Researcher: The target is bacterial peptide deformylase, which removes the formyl group from newly made proteins.

Its sequence is MYLIHRPSERYPQAPEMDPTLMINPSFEPLSETQEKDWEGCLSIPGIRAKVPRYTQIKVSYTDTLGKLVEQTLDGFVARVFQHEYDHLDGLVYLDRVENNRDIISEQEFAKE

The starting design, a 68-residue minibinder, is PPLLSLEELARELYEKYRVRPEDVDVFAGSLAIKAPRRRRILLINGVSEDDAREFLRLMKRVVREAEQ

Computed backbone of the complex, before any changes:
């Protein structure tokens, strides 16, 4: 049993949700509201940044059975989706940082 | 919902979608995959960071065994 839904060490307050496999996903924001919060990425070690993300989105995707699914995501899960969705377009979270003061070392992040 | 082993996931992604280790990015227990033929795959909240490293090791093995 290795695919378990749990909060990651980097985001310990993340709510639990079921693992969800999404094929050819898309999304649209459900409100204009965005929040900035800390993100990091295994492919960019040693750095954290505050990134604005939509707080509430509607996602659309095809499941493993070939059925079209629509689902509302909010909060941290919405942030995770938008982060990973950007990777599909060759973007990383640093591409969305609004101010370079929002980028800090992981050592500085751990002090906060 | 039923849980898959990391090895079963690695085999399914390779066999069904031809996913390779270099196609995979990991964030907060989630995977982003740009598979061949412009297929785009996300697995949201499917793995821990430790499990993601093991998954990538297993994916390398699955690909090597299939293509030896």
């Amino acid at each position: 049993m290795y695919l378990i839904h749990r909060p990651s060490e980097r985001y310990p307050q993340a709510p639990e949700m079921d693992p969800t496999l999404m094929i050819n996903p898309s999304f649209e924001p459900l409100s204009e509201t965005q929040e900035k919060d800390w993100e990091g990425c295994l492919s960019i070690p040693g750095i954290r940044a505050k990134v604005p993300r939509y707080t509430q989105i509607k996602v659309s995707y095809t499941d493993t059975l070939g059925k079209l699914v629509e689902q509302t995501l909010d909060g941290f899960v919405a942030r995770v989706f938008q982060h990973e969705y950007d990777h599909l377009d060759g973007l990383v979270y640093l591409d969305r940082v609004e101010n370079n003061r929002d980028i800090i070392s992981e050592q500085e992040f751990a002090k906060e | 919902p039923p849980l898959l082993s990391l090895e079963e996931l690695a085999r399914e992604l390779y066999e069904k979608y031809r996913v390779r280790p270099e196609d995979v990015d990991v964030f907060a227990g989630s995977l982003a995959i740009k598979a061949p033929r412009r297929r785009r795959i996300l697995l949201i909240n499917g793995v821990s960071e430790d499990d993601a490293r093991e998954f990538l090791r297993l994916m390398k093995r699955v690909v090597r065994e299939a293509e030896q």

Where does it sit?

Modeller: Its third strand pairs with the target's backbone from T20 to N24, while side chains meet the target helix spanning F76 to D89 and nearby loops. Residue names like these are the target's unless marked as the binder's; mutated positions are always the binder's. All structures and changes in binding here are computed predictions, unconfirmed by measurement. Each mutant is built on and compared with the incumbent, the best design so far.

Researcher: What about K to D at position 16, F to I at 27 and I to V at 44?

Modeller: The lysine hydrogen-bonds to T64's backbone, the phenylalanine lies among Y11, V80 and H83, and the isoleucine meets M17, M22 and F81. This mutant is expected to be a weaker binder. It has no reliable placement, though shrinking two hydrophobic side chains may cost packing.

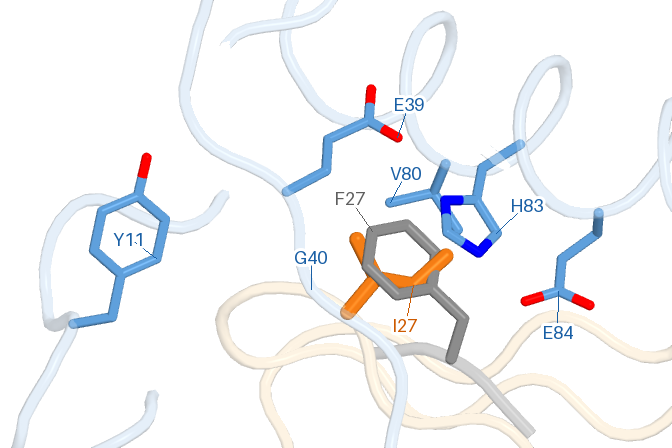
F to I at position 27 near Y11, V80 and H83, with the old side chain gray, the new orange and target residues blue. In every panel, a dashed line is a polar contact in that particular model; some don't hold up in repeat predictions, and the text doesn't count them.

Researcher: R to L at position 38 and L to I at 42?

Modeller: The arginine grazes N24; the leucine rests against P25, F81, E84 and L88. A weaker binder is expected. Without a dependable structure, neither mutation can be blamed.

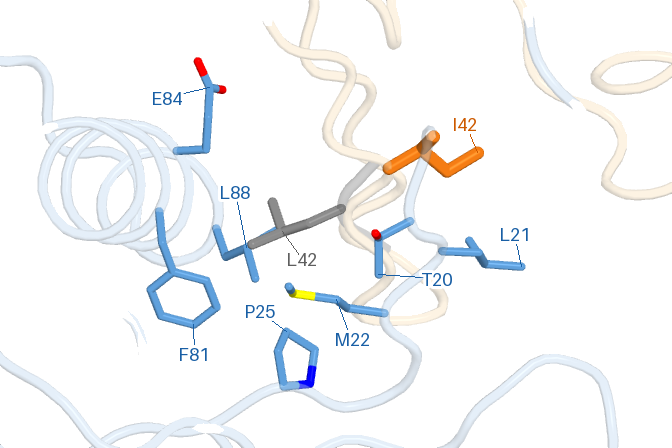
L to I at position 42, near P25, F81 and L88.

Researcher: V to L at position 26, L to A at 42 and I to A at 44?

Modeller: The valine touches the target's L42, and the other two share F81. The result is expected to be a weaker binder. Its placement is uncertain, but alanines probably leave that hydrophobic surface underfilled.

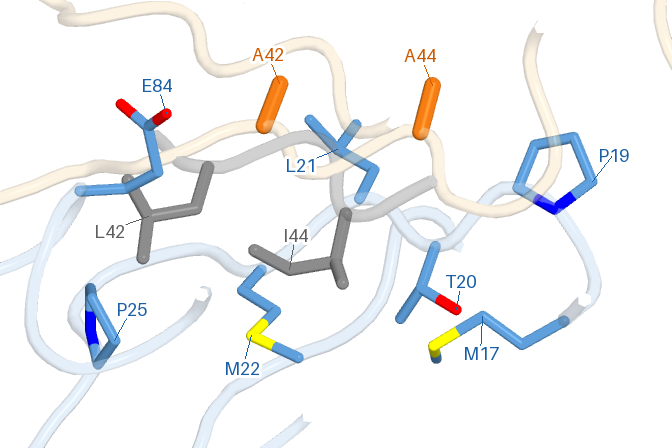
L to A at position 42 and I to A at 44, near M17, M22 and P25.

Researcher: S to L at position 5, L to I at 42 and I to L at 44?

Modeller: The serine only brushes Y2 and L3, while 42 and 44 flank F81. This is expected to be a stronger binder and becomes the incumbent. Position 5 now packs against Y2, 42 adds M22 and Y85, and 44 adds V77, with strand pairing preserved. Swapping isomers may improve fit without adding volume, but credit is shared among the three.

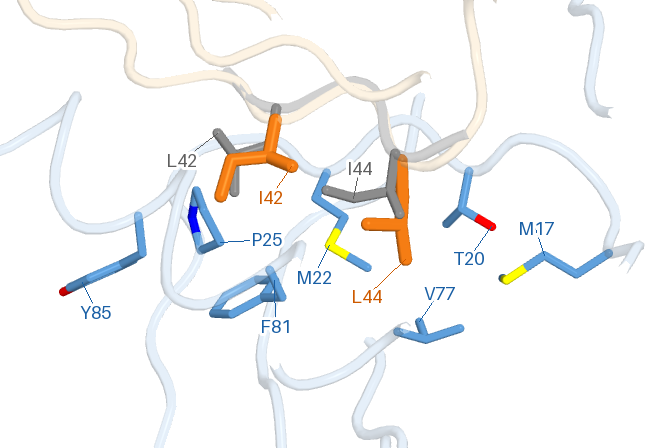
L to I at position 42 and I to L at 44, near M22, V77 and Y85.

Researcher: D to N at position 25 and S to Q at 30?

Modeller: The aspartate hydrogen-bonds to H87, and the serine sits against E84. Expect a much weaker binder. No clear pose emerges; glutamine may be too long for the space.

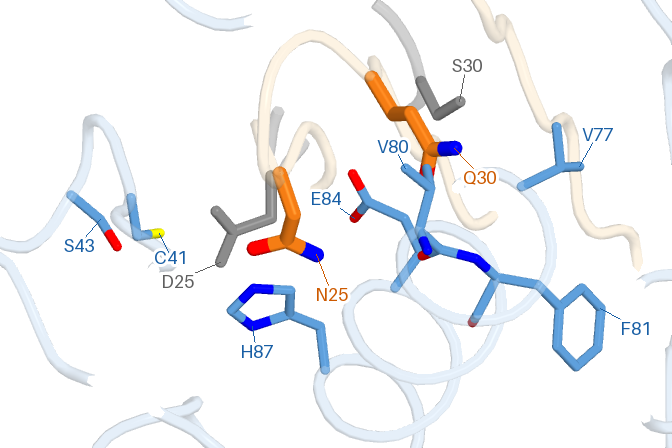
D to N at position 25 and S to Q at 30, overlaid on the earlier pose near E84 and H87.

Researcher: L to S at position 13, A to I at 32 and L to I at 56?

Modeller: Only the alanine makes steady contact, with E84 and H87. The mutant is expected to be a weaker binder. Its pose is unresolved; crowding at 32 or destabilized binder helices could be responsible.

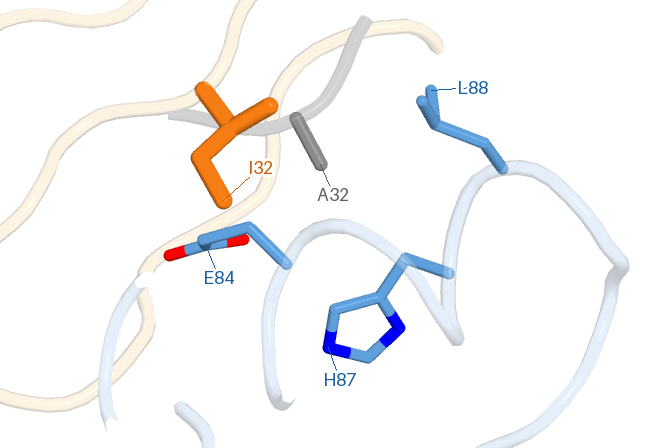
A to I at position 32, overlaid on the earlier pose near E84, H87 and L88.

Researcher: F to A at position 27 and G to M at 46?

Modeller: The ring contacts Y11, E39, V80 and H83; the glycine skims L3, I4 and P19. Predicted binding is about unchanged, so the incumbent stays. Alanine hardly reaches the target, methionine finds no lasting partner, and the pose shifts. The contacts don't explain why losing the ring costs so little.

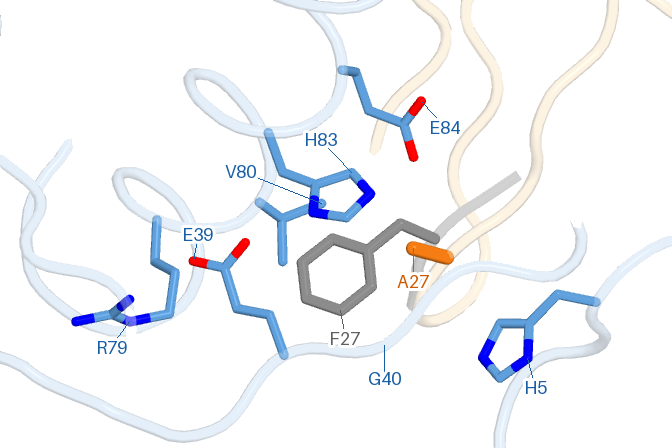
F to A at position 27, near V80, H83 and E84.

Researcher: L to W at position 5 and D to H at 25?

Modeller: The leucine touches Y2, and the aspartate bonds to H87. A stronger binder is expected, and both mutations carry forward. Tryptophan spreads across Y2, L3 and I4, while histidine keeps contact with H87 without the hydrogen bond. Broader packing may help, as may removing a negative charge near E84.

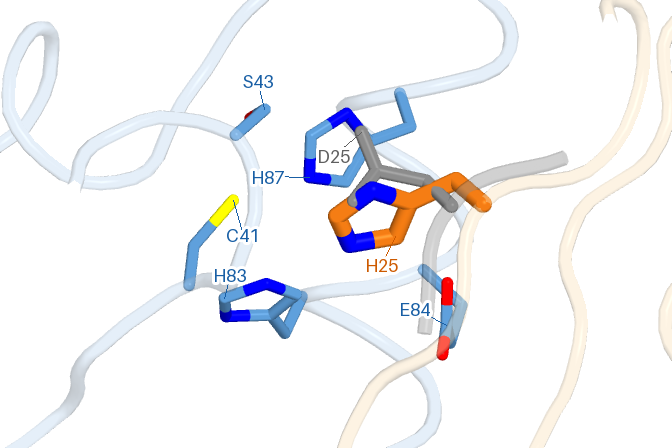
D to H at position 25, near E84 and H87.

Researcher: A to Q at position 28 and S to H at 30?

Modeller: The alanine nestles against Y11, F76 and V80, the serine against E84. This one is expected to be a far weaker binder. It cannot be placed reliably, perhaps because these spots lack room for larger side chains.

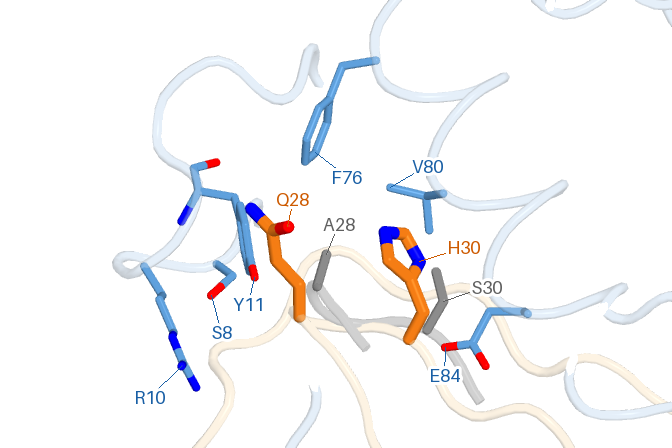
A to Q at position 28 and S to H at 30, overlaid on the earlier pose near Y11, F76 and E84.

Researcher: L to Q at position 9 and L to F at 44?

Modeller: The first leucine touches M1 and L3, the second M17, M22, V77, V80 and F81. The pair is expected to give a weaker binder. Phenylalanine adds L73, but glutamine loses both partners and binder I42 loses its packing against M22. Those losses plausibly outweigh the gain.

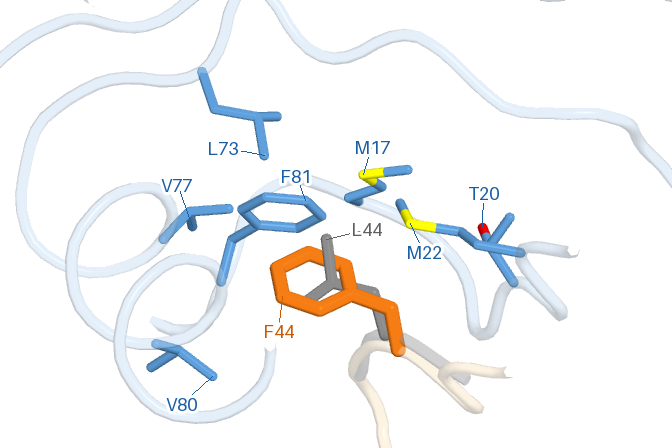
L to F at position 44, near M22, L73 and F81.

Researcher: W to Y at position 5, R to N at 40 and L to M at 43?

Modeller: The tryptophan covers Y2 to I4, the arginine pairs backbones with N24 and salt-bridges to D89, and the leucine meets L21. A much weaker binder is expected. The geometry is uncertain, but short, neutral asparagine cannot keep that salt bridge, which may contribute.

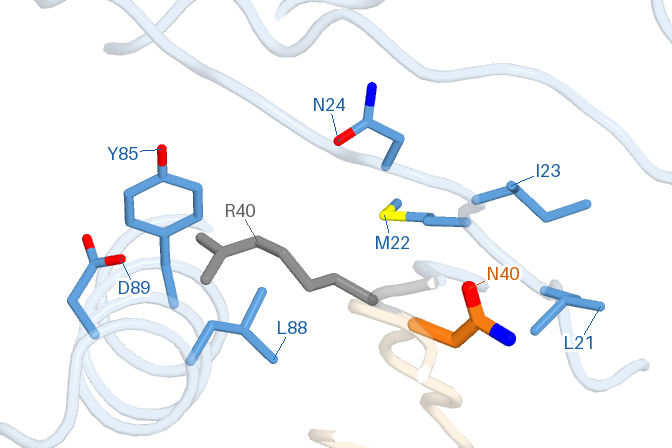
R to N at position 40, near N24, L88 and D89.

Researcher: W to S at position 5 and H to D at 25?

Modeller: The tryptophan lies along Y2 to I4, the histidine against H87. Restoring the starting residues is expected to make a weaker binder. Serine has no steady contact, and aspartate regains its H87 hydrogen bond but sits near negatively charged E84. Lost packing and repulsion could both matter.

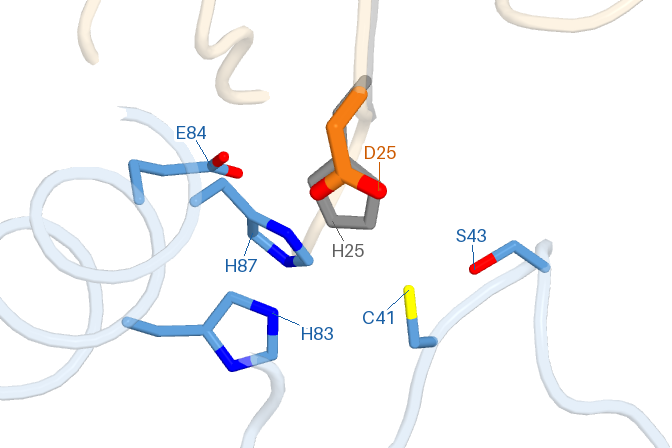
H to D at position 25, near E84 and H87.

Researcher: P to V at position 2, A to I at 28 and G to I at 46?

Modeller: The proline has no steady partner, the alanine meets Y11, F76 and V80, and the glycine grazes I4 and P19. This is expected to be a far weaker binder. No trustworthy pose results; bulk at 28 is again a suspect.

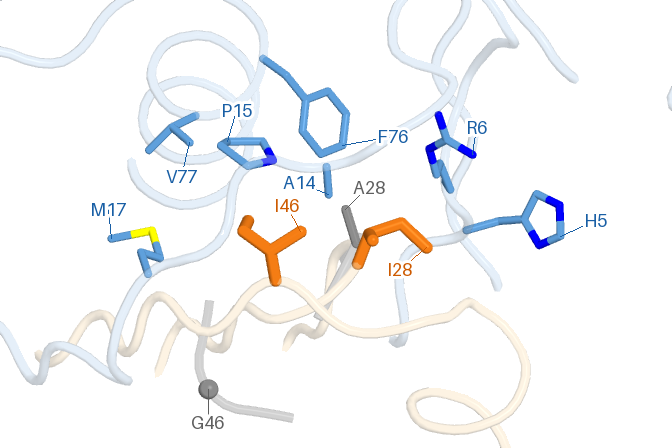
A to I at position 28 and G to I at 46, near H5, M17 and F76.

Researcher: H to D at position 25 and I to L at 42?

Modeller: The histidine touches H87; the isoleucine reaches M22, P25, F81, E84, Y85 and L88. Expect a weaker binder. Aspartate only brushes H87, and leucine gives up P25, Y85 and L88, suggesting that isoleucine's branching fits better here.

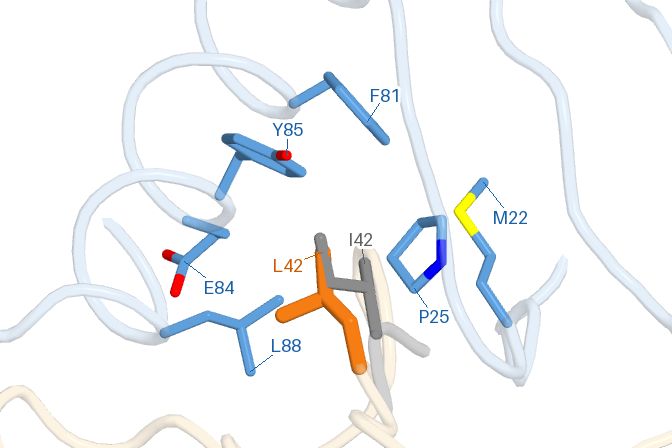
I to L at position 42, near P25, Y85 and L88.

Researcher: A to H at position 32 and R to Q at 40?

Modeller: The alanine abuts E84; the arginine engages N24, L88 and D89. The mutant is expected to be a much weaker binder. With no settled pose, crowding at 32 and lost charge at 40 remain possible explanations.

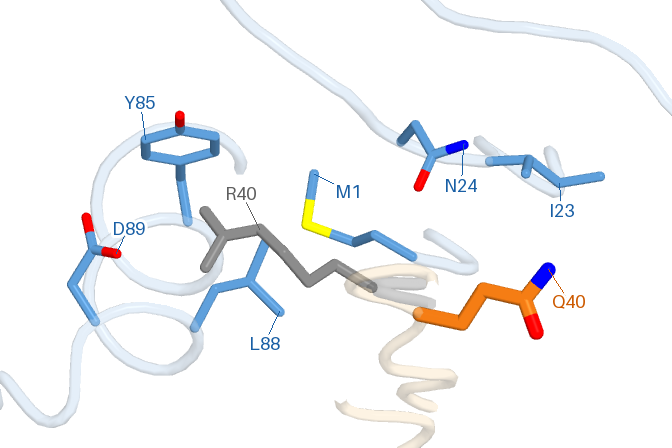
R to Q at position 40, near N24, L88 and D89.

Researcher: E to F at position 12 and I to T at 41?

Modeller: The glutamate scarcely meets M1, while the isoleucine lies on L21 and I23. A far weaker binder is expected. Its placement is unclear, though polar threonine may suit that hydrophobic strand face poorly.

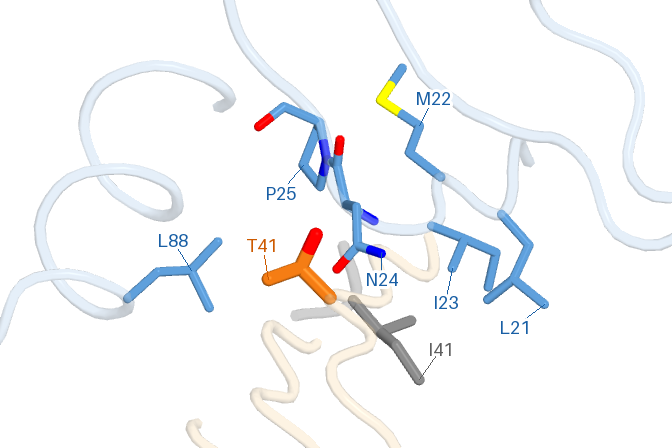
I to T at position 41, overlaid on the earlier pose near L21 and I23.

Researcher: R to V at position 39 and G to F at 46?

Modeller: The arginine lightly touches N24, the glycine I4 and P19. This mutant is expected to be a stronger binder and replaces the incumbent. Phenylalanine packs against L3, valine stays peripheral, and binder N45 gains P15, although binder Y17 and I41 lose I23. The new hydrophobic contact may help, as may valine's preference for strands.

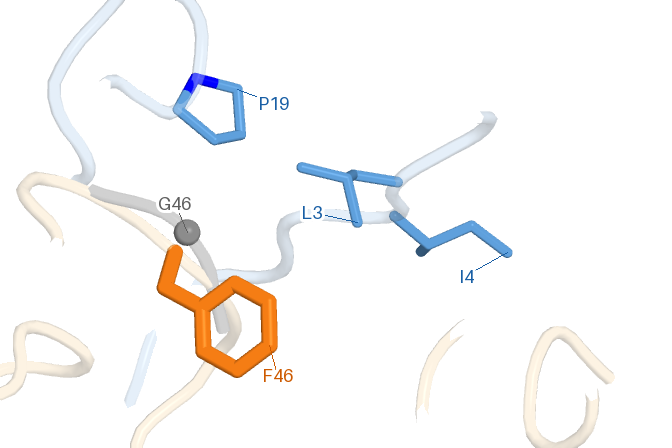
G to F at position 46, near L3, I4 and P19.

Researcher: F to E at position 27, R to P at 40 and N to A at 45?

Modeller: The ring's neighbours include E39 and E84, the arginine bonds to N24 and D89, and the asparagine meets H5, P15 and M17. Expect a much weaker binder. There is no reliable pose, but glutamate probably repels those acidic neighbours, and proline lacks the backbone NH used in strand pairing.

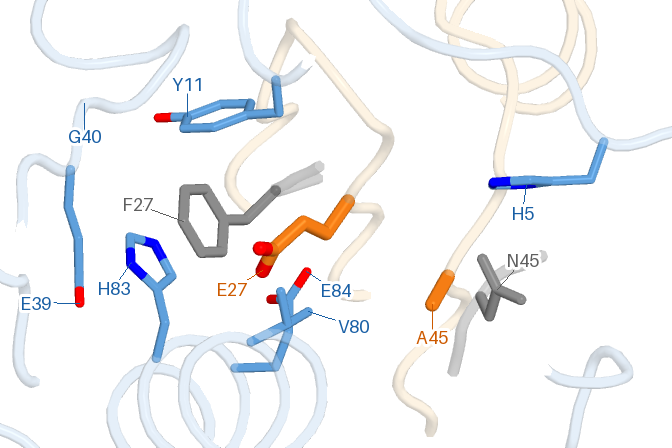
F to E at position 27 and N to A at 45, overlaid on the earlier pose near H5, E39 and E84.

Researcher: Which design is best overall?

Modeller: The one carrying binder residues W5, H25, V39, I42, L44 and F46. It is expected to be a far stronger binder than the start, with moderate confidence in its modelled interface.

Its sequence is PPLLWLEELARELYEKYRVRPEDVHVFAGSLAIKAPRRVRIILLNFVSEDDAREFLRLMKRVVREAEQ

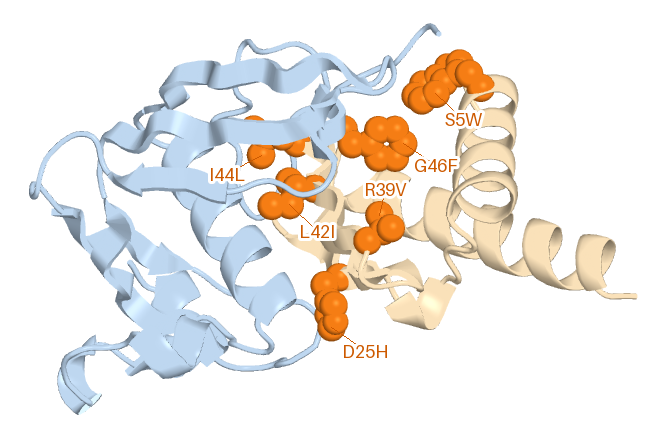
The final complex, with the target pale blue, the binder pale orange and side chains that differ from the start as orange spheres.

Researcher: What does this target want from a binder?

Modeller: The predictions favor a strand paired with T20 to N24, bearing arginine at position 40 for D89, hydrophobic residues at 41 and 43 for L21, and isoleucine at 42 and leucine at 44 around M22 and F81. They also favor aromatics at 5 and 46 against the target's N-terminal loop, and histidine at 25 beside H87. Phenylalanine at 27 makes broad contact, though one mutant does about as well without it.

Because the mutations come in groups, each preference is an inference. The predictions argue against enlarging positions 28, 30 and 32, placing acids at 25 or 27 near E84, making 9 or 41 polar, shrinking 42 and 44, or giving up the arginine at 40.